# Learning what dUTP diphosphatase asks of a nanobody

Target, bacterial dUTP diphosphatase: MVQSVHIRSKTANVIPAPPLNYHKLDKRVKDLFQATKGSACFDISAHVPYEGLIPIPPGERILIPTGIVFDIPEGHSVRLHPRSGMAFKKGLTLVNAEGIIDSDYVEEVFVALHNVSGKEQIVSHGERIAQAEMVRSLVYKIFQVDERPERKTSRSGGFGSTGTK
Binder, the starting nanobody, with both chains numbered sequentially from their first residue: QVQLQESGGGLVQPGGSLRLSCAASGDTSGIGQNGWYRQAPGHQRELVAVKYRTGDTIYTESVKGRFTISRDNARKMVYLQMNSLKPEDTAVYYCNALDLVPVGGFYKYDSYWGQGTQVTVSS

Every structure, contact and change in affinity described here comes from a computer model's assessment of the interface; nothing was measured in a laboratory.

## 1. Y109→F

Problem: The first reference is the starting nanobody. Its Y109, in CDR3, lies against the target's I54, P55 and I62, and its side chain hydrogen-bonds to the backbone of P55. The edit Y109→F keeps the aromatic ring and removes only the hydroxyl. How much does that one polar group matter?

Solution: Predicted affinity is much lower, and the reference stays as it is. The model no longer places F109 dependably against the target. Since the ring is retained, the likely loss is the hydroxyl's hydrogen bond, which phenylalanine cannot make.

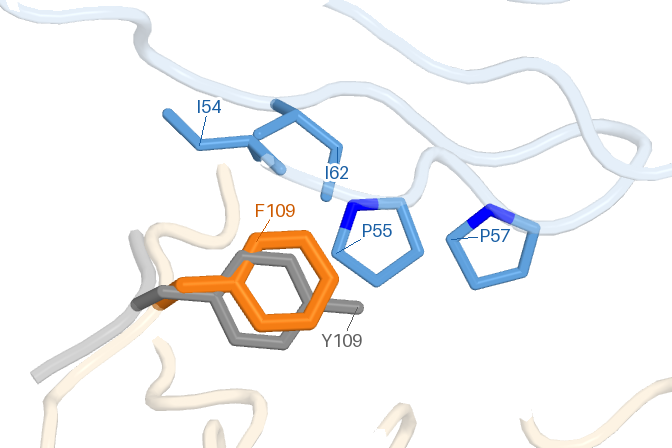
Y109→F, with the old side chain in gray, the new one in orange and the target's I54, P55, P57 and I62 in blue. Each close-up shows one of several predicted models, with close polar atoms joined by dashes; a bond that most other predictions lack is treated as absent in the text.

## 2. T54→S + L100→M

Problem: Two edits arrive together. In CDR2, T54 only grazes the target's E120. In CDR3, L100 rests on the target's I62. Serine is a smaller hydroxyl residue than threonine; methionine is a longer, more flexible nonpolar residue than leucine. What does the pair do?

Solution: Predicted affinity is higher, and the edited design becomes the reference. S54 now hydrogen-bonds to E120, while M100 covers P57 as well as I62. Y52 also gains contact with E120, though the binder's D56 now sits near that same acid, a pairing of like charges. The added polar and nonpolar contacts probably help, but the round cannot say which edit matters more.

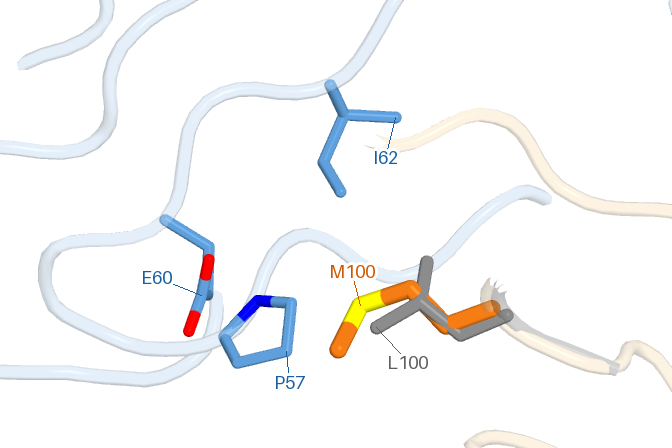
The L100→M edit beside the target's P57, E60 and I62.

## 3. F106→A + Y107→K

Problem: Both edits fall in CDR3. F106 reaches the target's L63, V95 and A112. Y107 lies against E60, and its backbone pairs with the backbones of R61 and L63. Alanine gives up a large aromatic ring; lysine brings a positive charge. Is that a good exchange?

Solution: Predicted affinity is higher, so this design is the new reference. A106 touches R61 and L63 but no longer V95 or A112. K107 keeps the backbone pairing and adds a salt bridge to E60. Opposite charges suit each other there, yet the two edits came together, and the credit cannot be divided from this round alone.

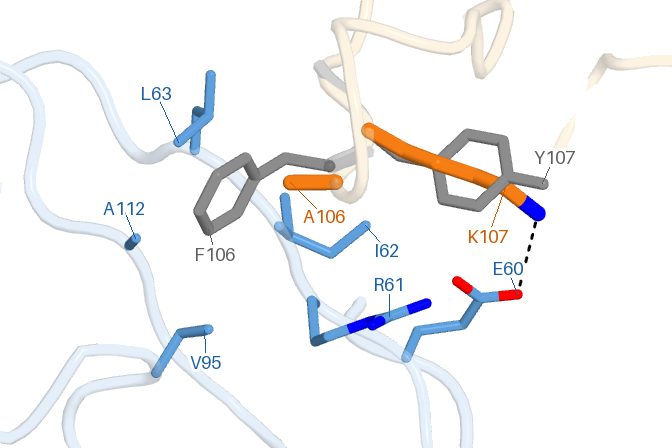
The edits F106→A and Y107→K, with the target's E60, R61, I62, L63, V95 and A112.

## 4. V50→Y + Y109→D

Problem: V50, in CDR2, has slight contact with the target's L53. Y109 still holds I54, P55 and I62 and hydrogen-bonds to the backbone of P55. The edits put a bulky aromatic at 50 and a small acid at 109. Can the interface accommodate both?

Solution: It seems not: predicted affinity is much lower, and the reference is kept. Neither new residue has a trustworthy modelled position. A charged aspartate is a poor match for the nonpolar side chains around position 109, which may explain much of the fall, but the contribution of V50→Y remains unknown.

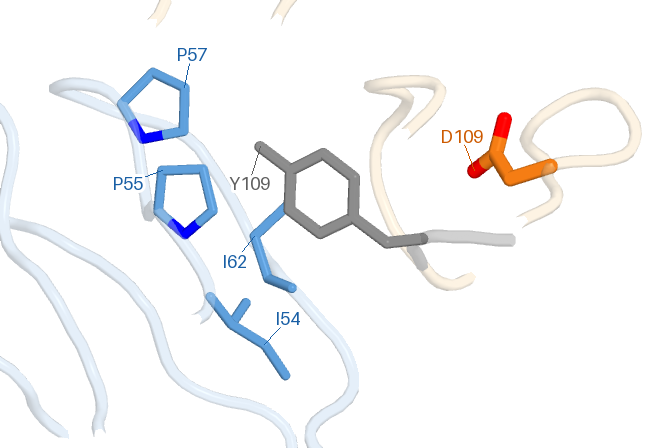
D109 from the Y109→D edit, laid onto the earlier design's pose near the target's I54, P55, P57 and I62.

## 5. K107→Y

Problem: This edit restores the starting residue at 107 while A106 stays. K107 contacts the target's E60, forms a salt bridge with it, and pairs through its backbone with R61 and L63. What is the salt bridge worth?

Solution: Predicted affinity is essentially unchanged, and the reference keeps its lysine. Y107 still lies against E60 and retains both backbone partners; only the salt bridge goes. The charge pairing therefore appears to add little, which suggests that F106→A accounts for most of the gain in round 3.

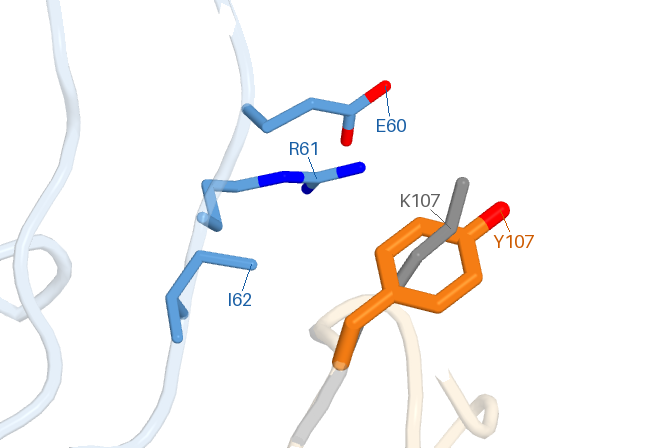
K107→Y beside the target's E60, R61 and I62.

## 6. G105→R + K108→N

Problem: G105, in CDR3, has no side chain, but its backbone hydrogen-bonds to the target's R61. K108 makes only light contact with L63. The edits place a large positive residue at 105 and a shorter, neutral one at 108. What follows?

Solution: Predicted affinity is much lower, and the reference does not change. The model offers no reliable placement for either residue. R105 would bring a positive charge towards the target's own R61, so repulsion is a plausible cause, although K108→N could also contribute.

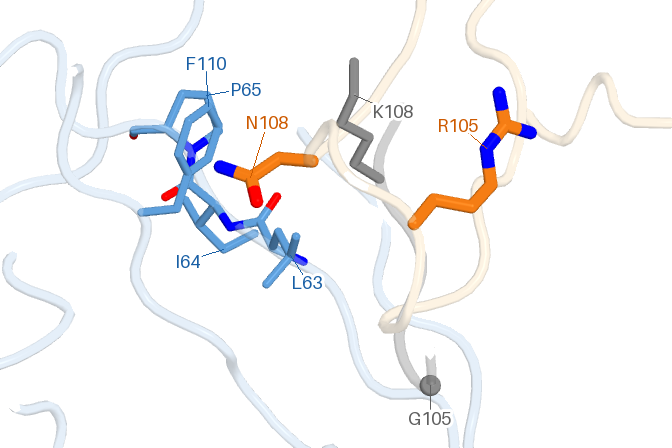
The edits G105→R and K108→N, laid onto the earlier design's pose, with the target's L63, I64, P65 and F110.

## 7. Y109→F

Problem: The edit from round 1 returns, now with S54, M100, A106 and K107 around it. Y109 has the same contacts as before: I54, P55 and I62, plus the hydrogen bond to the backbone of P55. Do the new surroundings alter the result?

Solution: They do not. Predicted affinity is again much lower, the position of F109 is again uncertain, and the reference stands. The same inference holds: the aromatic ring alone does not make up for the missing hydroxyl.

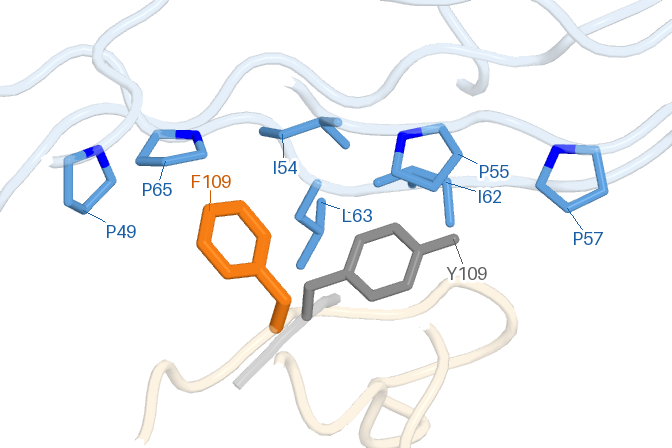
Y109→F in its changed surroundings, with the target's P49, I54, P55, P57, I62, L63 and P65.

## 8. G32→T + G105→K

Problem: G32, in CDR1, touches the target's P55 only lightly, and G105 offers its backbone hydrogen bond to R61. The edits add a small polar side chain at 32 and a long positive one at 105. Does lysine fare differently from the arginine of round 6?

Solution: Predicted affinity is much lower here too, and the reference is unchanged. T32 has the same light contact with P55, but K105 loses the hydrogen bond and merely skims R61. Further away, Y52, S54 and D56 all lose their closeness to E120. Like charges at K105 and R61 are a reasonable suspect, with the effect of G32→T not separated.

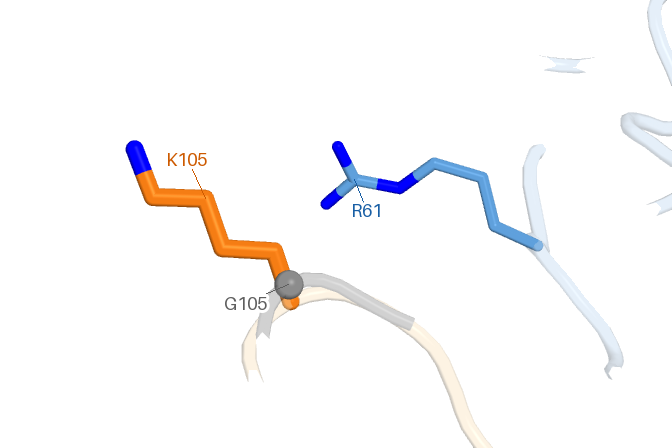
G105→K beside the target's R61.

## 9. G105→L

Problem: Position 105 is now edited alone. G105 contributes its backbone hydrogen bond to the target's R61, and leucine adds bulk without charge. Is size itself a difficulty here?

Solution: Apparently not. Predicted affinity holds level, and the reference keeps glycine. L105 preserves the backbone hydrogen bond, while the packing of K107 shifts from E60 to I62. An uncharged side chain seems tolerable beside R61, though it brings no predicted benefit.

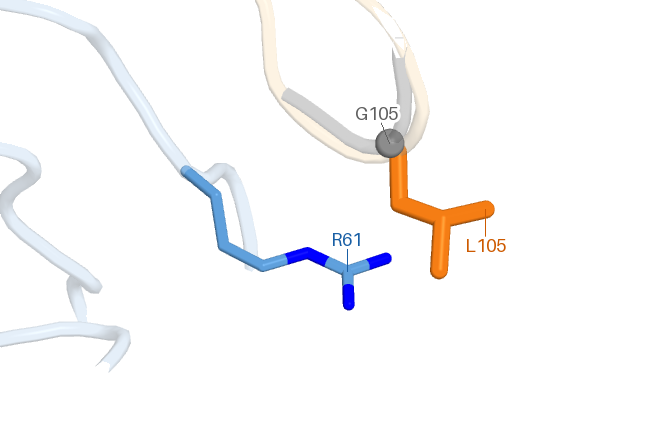
G105→L beside the target's R61.

## 10. G105→D + Y109→F

Problem: An acid now takes position 105, where G105 hydrogen-bonds to R61 through its backbone. Alongside it, Y109 again gives up the hydroxyl that bonds to the backbone of P55. Could a negative charge near R61 change the outcome?

Solution: Predicted affinity is lower, so the reference remains, but the drop is smaller than for Y109→F alone in round 7. D105 keeps the backbone hydrogen bond, and F109 is now modelled against I54, P55 and I62, without its bond to P55. Y52 loses contact with E120. Attraction between D105 and R61 may soften the loss, but G105→D was not tried alone.

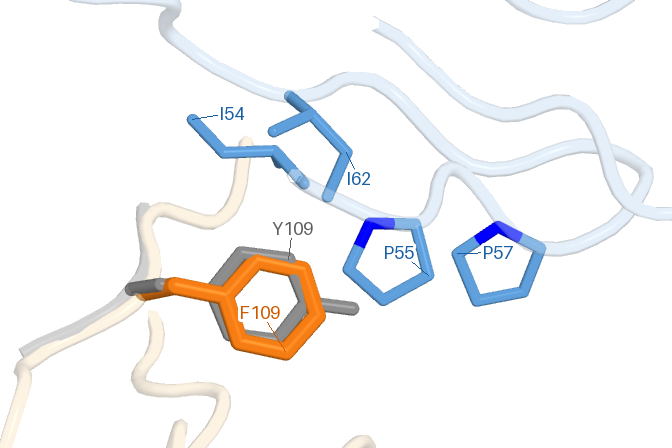
The Y109→F edit with the target's I54, P55, P57 and I62.

## 11. A106→E

Problem: A106 sits against the target's R61 and L63. Glutamate is longer and negatively charged, so it might find R61 or might disturb L63. Which influence prevails?

Solution: Predicted affinity is lower, and alanine stays in the reference. E106 contacts L63 but not R61. V103 loses its hold on L63, and K107 loses its backbone hydrogen bond with R61. A charged group against nonpolar L63 is a poor match, and the neighbouring contacts suffer as well.

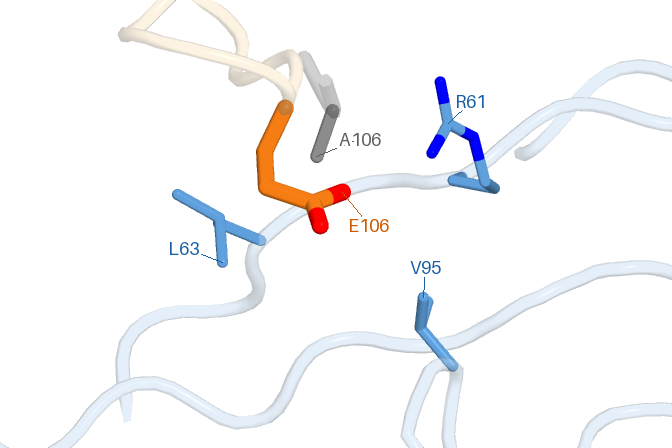
A106→E beside the target's R61, L63 and V95.

## 12. G105→E + Y109→F

Problem: This pair resembles round 10, with a longer acid at 105. The old contacts are the same: G105's backbone with R61, and Y109 with I54, P55, I62 and the backbone of P55. Does the extra length help?

Solution: Predicted affinity is lower, and the reference holds. E105 keeps the backbone hydrogen bond, and F109 keeps its nonpolar neighbours but not its bond to P55. That missing bond is the likeliest cause, as in every other round with F109.

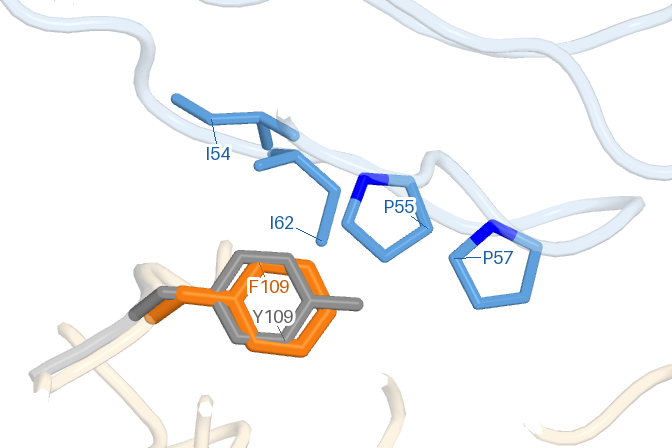
The Y109→F edit, here paired with G105→E, beside the target's I54, P55, P57 and I62.

## 13. L98→P

Problem: L98, near the start of CDR3, has only faint contact with the target's L53, I54 and P55. Proline is also nonpolar, but its ring restricts the backbone. Does a residue with so little contact matter?

Solution: Predicted affinity is much lower, and the reference keeps L98. No dependable pose emerges for P98. The few contacts lost do not explain so large a fall; proline's rigidity may upset the shape of the loop.

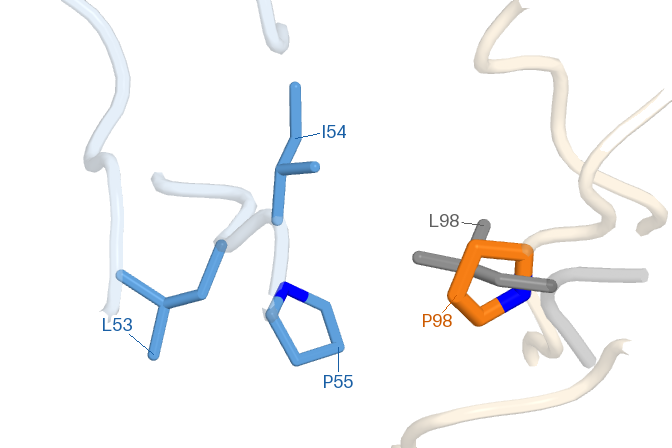
L98→P beside the target's L53, I54 and P55.

## 14. L98→I + G105→L

Problem: A gentler edit at 98 swaps leucine for its isomer, while G105→L returns from round 9. L98 lightly touches L53, I54 and P55; G105's backbone bonds to R61. Can the pair be tolerated?

Solution: Predicted affinity is much lower, and the reference stays put. Neither new residue is placed with confidence. Because G105→L alone made no real difference, suspicion falls on L98→I. Size and polarity hardly change, so the contacts give no clear reason; sensitivity to side-chain shape is one possibility.

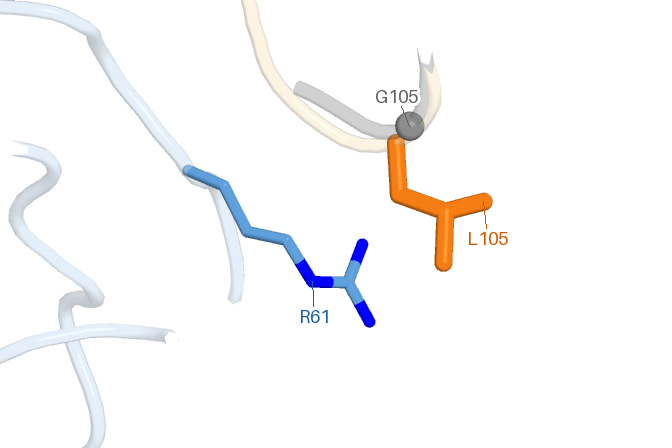
The G105→L edit beside the target's R61.

## 15. Y52→F

Problem: Y52, in CDR2, lies against the target's P55, E120 and I122. As at position 109, the edit removes a hydroxyl and keeps the ring, but here no hydrogen bond from that hydroxyl is modelled. Does the same subtraction have the same effect?

Solution: Predicted affinity is higher, and F52 enters the reference. It touches the same three target residues as before. With no hydrogen bond to lose, shedding a polar group beside P55 and I122 may simply suit the nonpolar surroundings better.

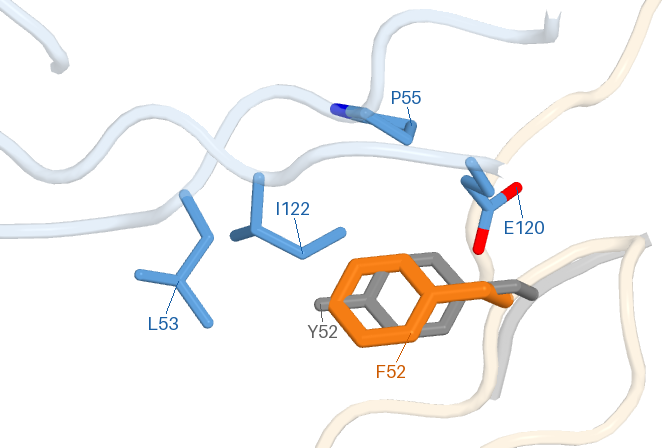
Y52→F beside the target's L53, P55, E120 and I122.

## The final design

The last reference is the best design overall, and its predicted affinity is far higher than that of the starting nanobody. It carries Y52→F, T54→S, L100→M, F106→A and Y107→K.

Final nanobody: QVQLQESGGGLVQPGGSLRLSCAASGDTSGIGQNGWYRQAPGHQRELVAVKFRSGDTIYTESVKGRFTISRDNARKMVYLQMNSLKPEDTAVYYCNALDMVPVGGAKKYDSYWGQGTQVTVSS

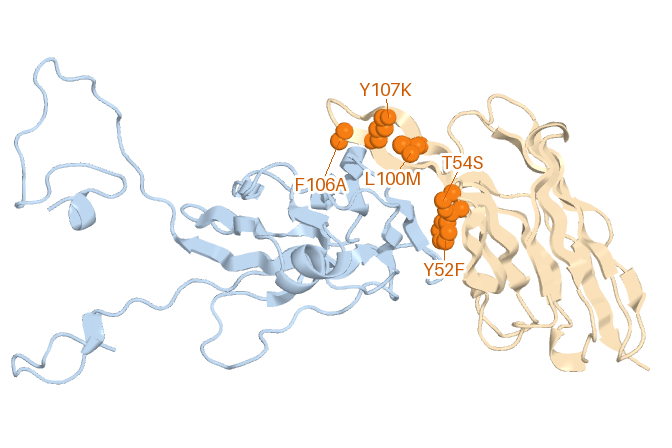
The whole final complex, with the target in pale blue, the binder in pale orange and the side chains that differ from the start as orange spheres.

## What this target wants from a binder

The predictions favor a tyrosine at 109 above all: its ring meets I54, P55 and I62, and its hydroxyl bonds to the backbone of P55. Every edit there lowers predicted affinity. At 52, where no such bond is modelled, phenylalanine is preferred.

Position 105 should keep its backbone hydrogen bond to R61. Glycine and leucine serve about equally, whereas both rounds with a positive residue there fall sharply, each alongside a second edit. Acids remain unresolved, having been tried only with F109.

At 106, small and uncharged alanine is favored over glutamate, and probably over phenylalanine. At 107, lysine and tyrosine perform alike beside E60. Serine at 54 and methionine at 100 are favored as a pair, reaching E120 and the P57 and I62 surface respectively. L98 is best left alone, despite its faint contacts.

In short, the predictions favor nonpolar side chains against the target's nonpolar patches, polar groups where they find a partner, and no added positive charge beside R61.